A methionine near the end of one helix is the landmark of this site on a MarR family winged helix-turn-helix transcriptional regulator from Actinomycetes. The design began as a 67-residue minibinder placed against it. Everything said here about structures and binding comes from computed predictions, not measurements.

The target sequence: MRQALLTVVVALPAALDRQLQQTSSVSNFAYGVLTRLSMADEHTMRLSDLARDCDSTQPRLSKVMDRFEARDRVGRRPGPDDGRYTLATLADTGRQKLAEATPEHVAQVKRLVFDPLTAAQRRHLGTSLTRIAATVRQEFER

The starting binder: SELEKELEKAFKRFKEVFGGYPKMVEYVKKKMEEFLKSGKAEEYNESPQDFLIELLQEAALNGFFSR

Predicted structure:
């Protein structure tokens, strides 16, 4: 069990990244940036909040944002209150890119994670991961 | 309710992205409405965004993204 968990934690993200690069010419990280922006209020976040949510360094996020902005997928502007921060907004072409990339991505998640499992195993896995995540989160709150 | 308002706002953003997949959007809408009527919404502890992404994956399992 422990060895299988380590394989999933390491190999699954790599497989999803390979799939996204092949089908959609975006990295798994870039796909995650689009997803987080799409779900934010008005499709807009502070860059600092976006970097934290993506578990990214500012330089890594800035590189992705530069490429997206060059393709009109996102926009950046100073914050309205005092200009000390930058807001990132998902543009129409960024929404289109996310929508185009998602069907094959979720199909890959289905193939790698869900198809090998019965309905009962899927439920058990979901419950177990939720409990583990809650326990890990409590460790950081001690 | 506050959760209902937040979920409806999140669903509007969801449709702005995925409106080109009408069967998937309708599945997610139906499941969202069933959830709100179920009484379980009072104890929901995840974000509206995570809820909708879970329903999107569920729609994929049921073939609503097939070409």
């Amino acid at each position: 069990m422990r060895q299988a968990l380590l394989t999933v934690v390491v190999a699954l993200p790599a497989a999803l990244d390979r799939q996204l690069q092949q089908t959609s010419s975006v990295s798994n990280f870039a796909y995650g940036v689009l997803t987080r922006l799409s779900m934010a209020d008005e499709h807009t976040m502070r860059l600092s909040d976006l970097a934290r949510d993506c578990d990214s360094t500012q330089p890594r996020l800035s590189k992705v944002m530069d490429r997206f902005e060059a393709r009109d997928r996102v926009g950046r502007r100073p914050g309205p209150d005092d200009g000390r921060y930058t807001l990132a907004t998902l543009a129409d072409t960024g929404r289109q890119k996310l929508a185009e990339a998602t069907p094959e991505h979720v199909a890959q998640v289905k193939r790698l994670v869900f198809d090998p499992l019965t309905a009962a195993q899927r439920r058990h896995l979901g419950t177990s991961l939720t409990r583990i995540a809650a326990t890990v989160r409590q460790e950081f709150e001690r | 309710s506050e959760l209902e308002k937040e979920l409806e706002k999140a669903f509007k953003r969801f449709k702005e992205v995925f409106g080109g997949y009408p069967k998937m959007v309708e599945y997610v809408k139906k499941k969202m409405e069933e959830f709100l009527k179920s009484g379980k919404a009072e104890e929901y502890n995840e974000s509206p965004q995570d809820f909708l992404i879970e329903l999107l994956q569920e729609a994929a399992l049921n073939g609503f993204f097939s070409r």

In the starting model, the binder's Q49, L52 and I53 surrounded that methionine, the target's M39. The binder's first helix lay along the adjoining target loop, while its third helix and two loops covered the target's surface from A99 to F114. Each variant was compared with the parent, meaning the best design up to that point.

The F18I and A60F variant was examined for binding, and the prediction was a large loss relative to the parent. The loop residue F18 had rested on the target's A99 and T102, and A60, in helix 3, on V106. With a ring removed from one spot and added to another, no reliable complex emerged. A gap or crowding could have been responsible, and neither replacement was kept.

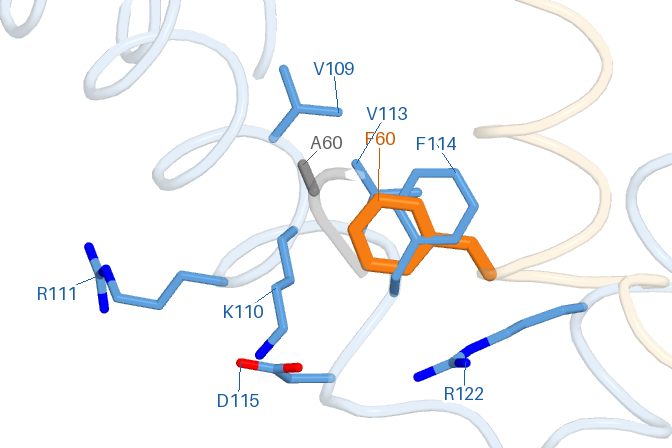
A60F overlaid on the parent's pose near target V109, K110 and F114, with the old side chain gray, the new one orange and target residues blue. Throughout, dashed lines are the polar contacts of just the one model drawn; a bond that most other predictions lack is treated as absent in the text.

After R13N and N45P, the binder was predicted to bind tighter. In helix 1, R13 had hydrogen-bonded to the backbone of the target's M39 and A40 and formed a salt bridge with D41. The shorter asparagine gave up the salt bridge but kept the backbone bonds and packed against M39, while the binder's V17 gained contact with the target's S38. Loop position 45 had no lasting contact before or after, though proline may have stiffened the loop. The pair shared the credit and entered the parent together.

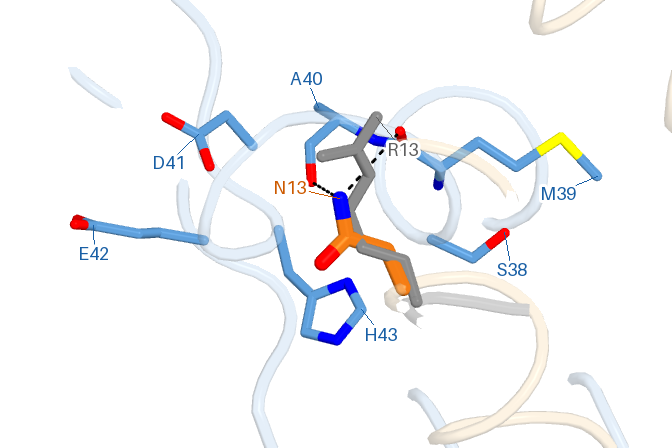
R13N beside target M39, A40, D41 and H43.

What F14Y, E46D, I53L and F65L produced was much weaker predicted binding. In the parent, F14 in helix 1 touched the target's M39, and I53 in helix 3 touched T35 and M39. Among the binder's loop residues, E46 paired with the target's R137 and F65 covered T102, P103 and V106. Each replacement looked conservative, yet together they left no dependable pose from which to assign blame.

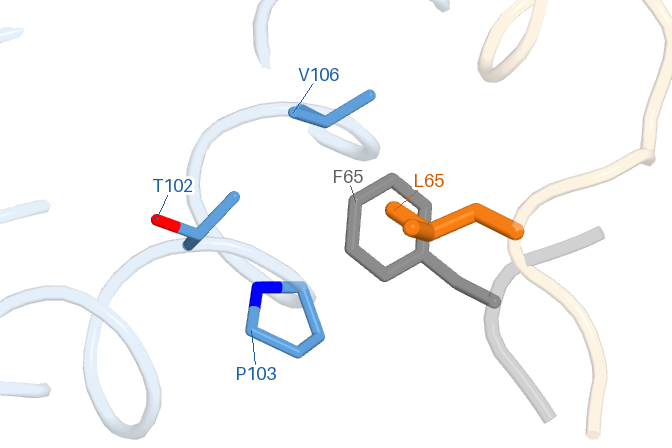
F65L beside target T102, P103 and V106.

Compared with the parent, the binder carrying Q49K showed a loss of predicted affinity. Like the glutamine, this helix 3 lysine packed on the target's M39, and it also touched A40, but it found no salt bridge in this model. Farther along the helix, the binder's Q57 lost its hydrogen bond to the target's V106 backbone and its contact with F114. The cost may have come from a shift in how the helix sat, and the parent kept its glutamine.

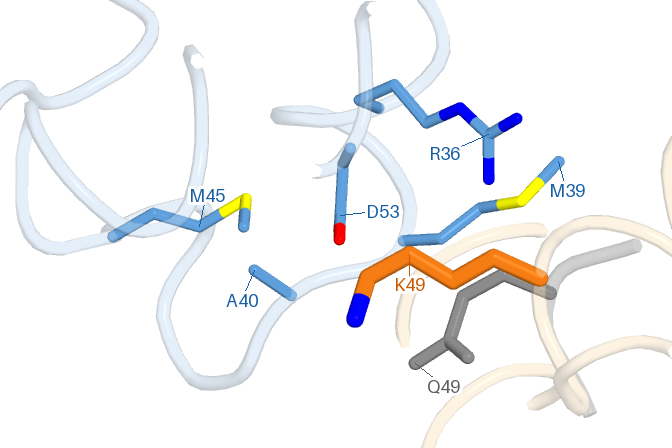
Q49K among target R36, M39, A40 and D53.

In terms of modelled binding, L52Y with L56F was a long step backward. These helix 3 leucines had fitted against the target's M39 and against T102 and V106, respectively. The variant could not be placed with confidence. Aromatic rings are bulkier and less pliable than leucine, and at least one may have been too much for the space.

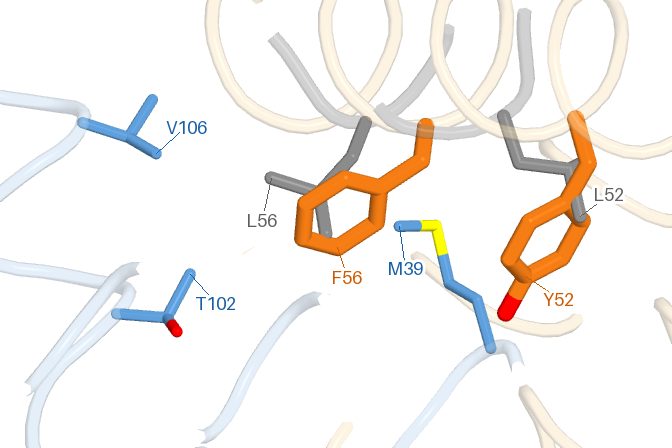
L52Y and L56F facing target M39, T102 and V106.

Binding was next examined for K9R, N13V, S47F and Q57V, and the prediction fell far below the parent. In helix 1, K9 had touched the target's D41 and N13 had bonded to the backbone of M39 and A40. The loop residue S47 had only grazed the target's R36, while Q57 in helix 3 had bonded to the backbone of V106. Valine side chains cannot make such hydrogen bonds, a plausible but unisolated reason why no clear pose survived.

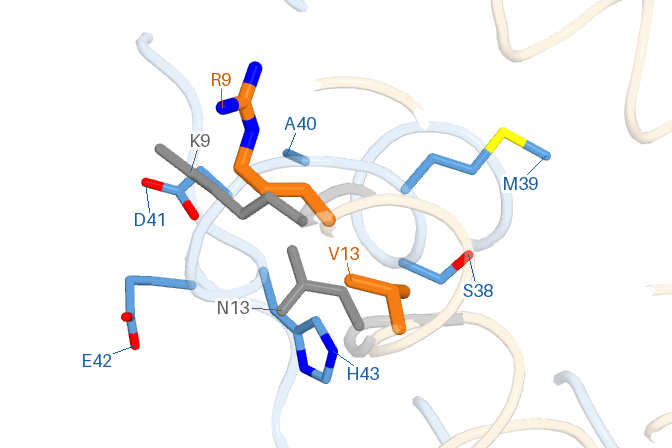
N13V and K9R along the target's S38 to H43 stretch.

After N13L, V17W, Q49Y and I53Y, the binder was expected to bind far more loosely. Leucine again removed the polar group at position 13. Tryptophan replaced a small helix 1 residue nestled against the target's S38, R95 and L98, and both tyrosines took helix 3 positions that had touched M39. No convincing complex was found, perhaps because so much bulk arrived around the methionine at once.

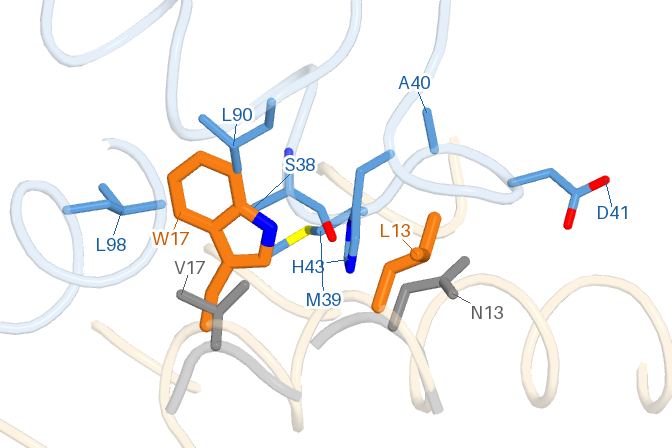
N13L and V17W overlaid on the parent's pose near target S38, M39, H43 and L98.

I53K produced weaker computed binding. The lysine still lay on the target's T35 and M39, as the helix 3 isoleucine had. However, the binder's D50 lost its salt bridge to the target's R36, even as the binder's Q49 came into contact with that arginine. A new positive charge may have competed for the aspartate or repelled R36, so the isoleucine stayed.

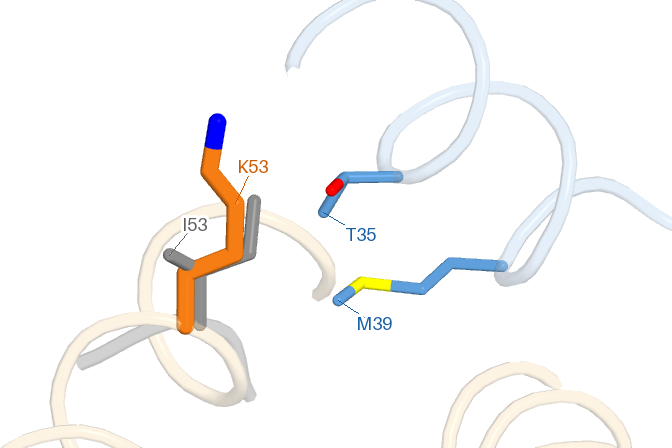
I53K against target T35 and M39.

Relative to the parent, the binder carrying Y21H showed a large drop in predicted affinity. This loop tyrosine had hydrogen-bonded to the backbone of the target's A99 while packing on A99 and P103. Histidine is also aromatic and can donate a hydrogen bond, but it is shorter and probably could not do both jobs. This one replacement left the binder without a reliable pose.

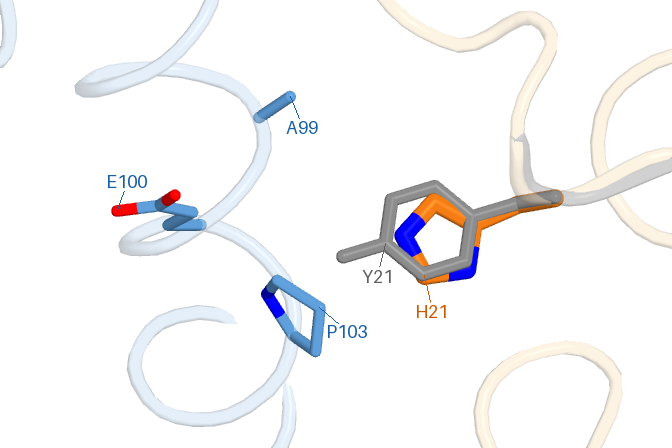
Y21H near target A99, E100 and P103.

For predicted binding, L52M was a major step backward. The helix 3 leucine had packed on the target's M39, and with methionine in its place the model no longer settled on a clear complex. Both side chains are hydrophobic and similar in size, so leucine's branched shape may have mattered, either against the target or within the binder's own fold.

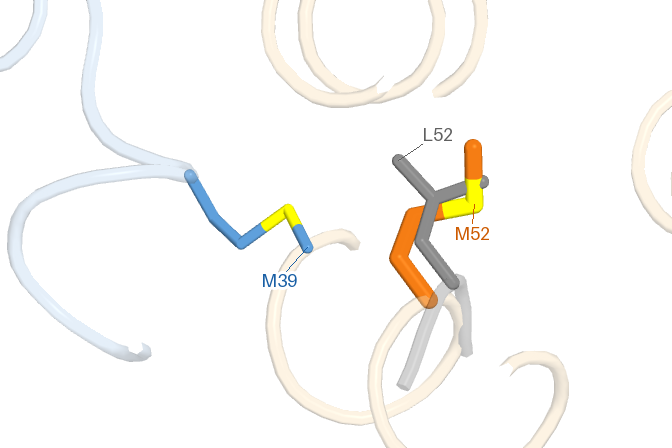
L52M next to target M39.

F65L was then examined alone, and the result was a large predicted loss. The phenylalanine, in the binder's tail loop, had spread across the target's T102, P103 and V106. Leucine kept the hydrophobic character but presumably could not cover that patch as a flat ring did, and no trustworthy pose remained. This replacement could therefore have been enough to undo the earlier variant that contained it.

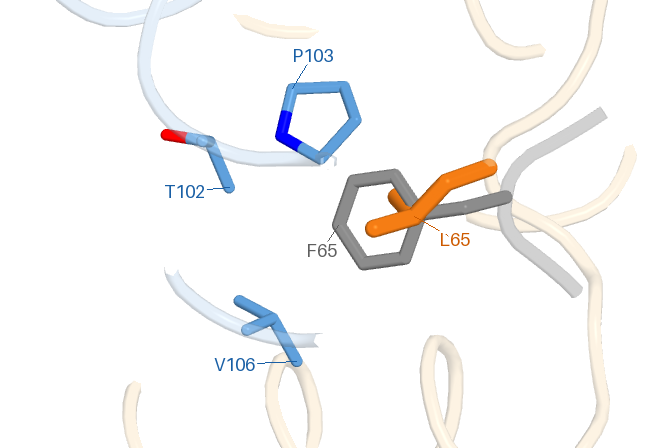
F65L over target T102, P103 and V106.

After K40E and Q57Y, the binder was predicted to bind more loosely. Loop position 40 made no persistent target contact with either charge. In helix 3, the tyrosine packed on the target's V106, V109 and F114 as glutamine had, but lacked its hydrogen bond to the V106 backbone. That was the visible difference, though the charge reversal could also have contributed. Both were dropped.

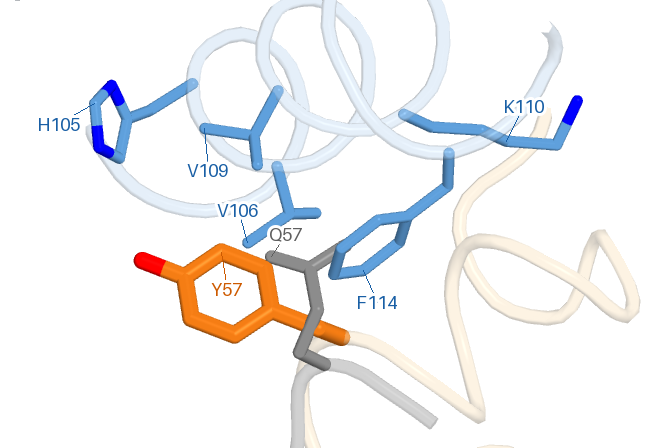
Q57Y near target V106, V109, K110 and F114.

What F51L produced was tighter predicted binding. Neither side chain at this helix 3 position made steady contact with the target, so the contacts offered no explanation. A change in the binder's internal packing was one possibility. L51 was carried forward.

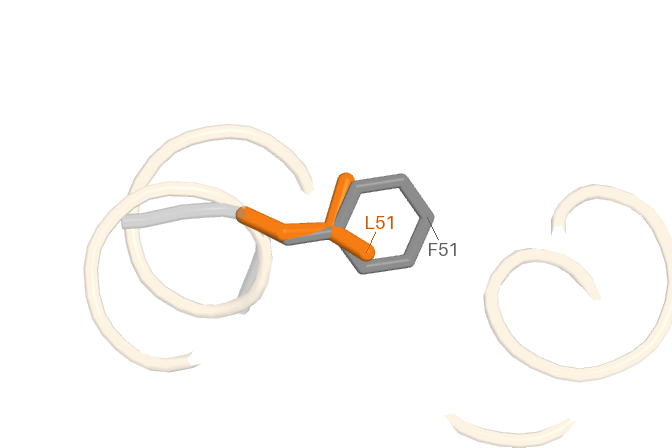
F51L, with no target residue near enough to be drawn.

Compared with this new parent, the binder carrying E46L and L56M showed a gain in predicted affinity. At loop position 46, a salt bridge to the target's R137 gave way to leucine packing on T130, A133 and A134, whose small side chains offer an accessible, largely nonpolar surface. The binder's D50 picked up R137, its P45 reached A134, and its F14 gained a backbone hydrogen bond to the target's S38. In helix 3, M56 kept the contact with the target's T102 but lost V106. The new loop packing was the more obvious benefit, but the replacements were only tested together, and both were kept.

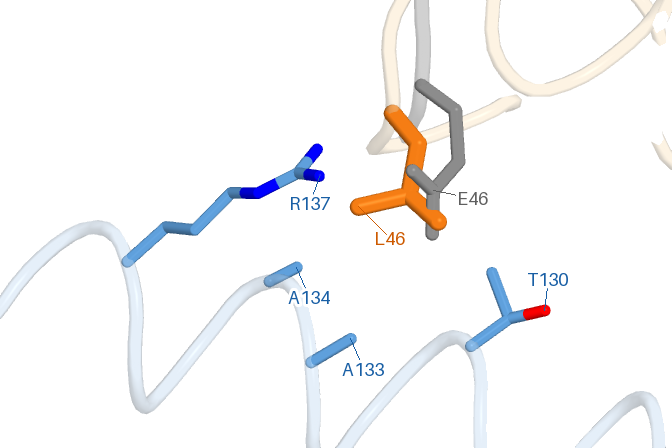
E46L beside target T130, A133, A134 and R137.

In terms of predicted binding, V25L, Q49K, A60G and L61A together were an improvement and became part of the parent. This time K49 formed a salt bridge with the target's D53 and packed on R36 and M39. At the far end of helix 3, G60 only brushed the target's V106 and K110, while A61 retained leucine's contacts with K110 and F114. Position 25, in helix 2, still had no steady target contact. The binder's K9 and I53 gained contacts with the target's D41 and R36, respectively, and its Q57 let go of V106, so that hydrogen bond was evidently dispensable here.

Q49K had been a predicted loss on its own in an earlier parent. The smaller residues at 60 and 61 may have let the helix settle where lysine could reach its partner, though the intervening replacements could also have mattered.

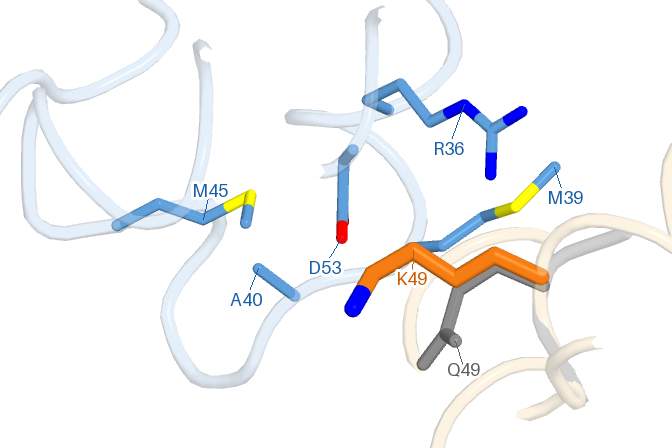
Q49K with target R36, M39 and D53 nearby.

The P45D and K49E variant was examined for binding, and the prediction was a large loss. Glutamate at 49 still touched the target's M39, but lost R36 and the salt bridge to D53, which it would now tend to repel. In the loop, proline had packed on the target's T130 and A134, whereas aspartate scarcely reached T130. The binder's L46 also slipped off A133 and A134, and its I53 off R36. Either new negative charge could have done the damage, and neither was adopted.

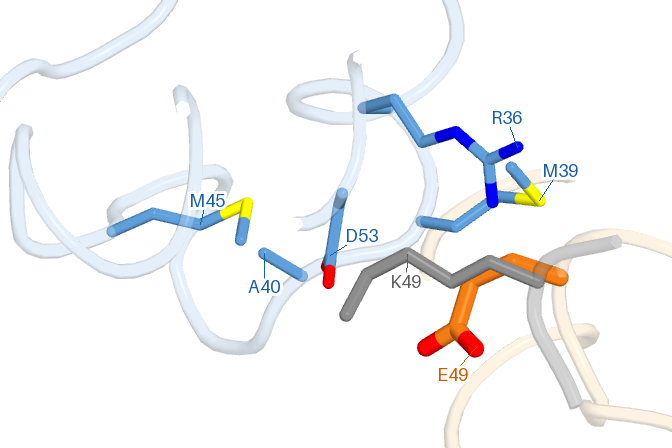
K49E near target R36, M39 and D53.

The best design overall carried R13N, V25L, N45P, E46L, Q49K, F51L, L56M, A60G and L61A. It had a confidently modelled interface and was predicted to bind far better than the start.

Its sequence: SELEKELEKAFKNFKEVFGGYPKMLEYVKKKMEEFLKSGKAEEYPLSPKDLLIELMQEAGANGFFSR

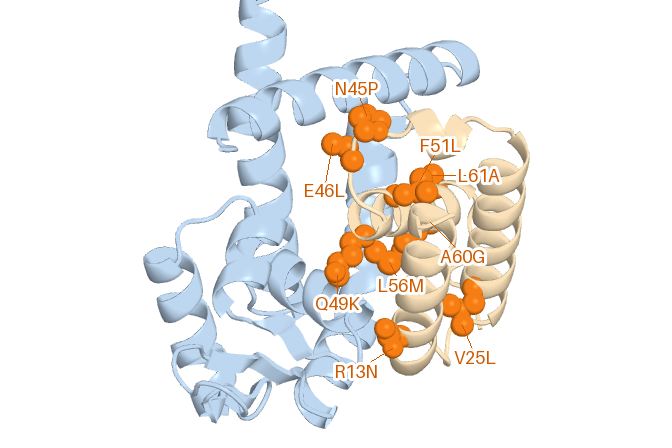
The whole final complex, with the target pale blue, the binder pale orange and the side chains that differ from the start as orange spheres.

For this target, the predictions favored a close hydrophobic fit around its M39, supplied by the binder's F14, L52 and I53, with an asparagine at binder position 13 bonding to the adjacent backbone. Along the target's A99 to V106 surface they favored aromatic rings: F18, and especially Y21 and F65. The binder's P45 and L46 supplied nonpolar cover for the target's T130 to A134 patch. Charges were best matched to partners, with binder K9 at target D41, binder D50 at target R36 and R137, and binder K49 at target D53 when the surrounding design allowed it.

The predictions disfavored smaller substitutes for the binder's Y21 and F65, methionine at 52 and lysine at 53. With less certainty, since these replacements came in groups, they also argued against nonpolar residues at 13, acidic ones at 45 and 49, and new aromatic bulk on the binding face of helix 3.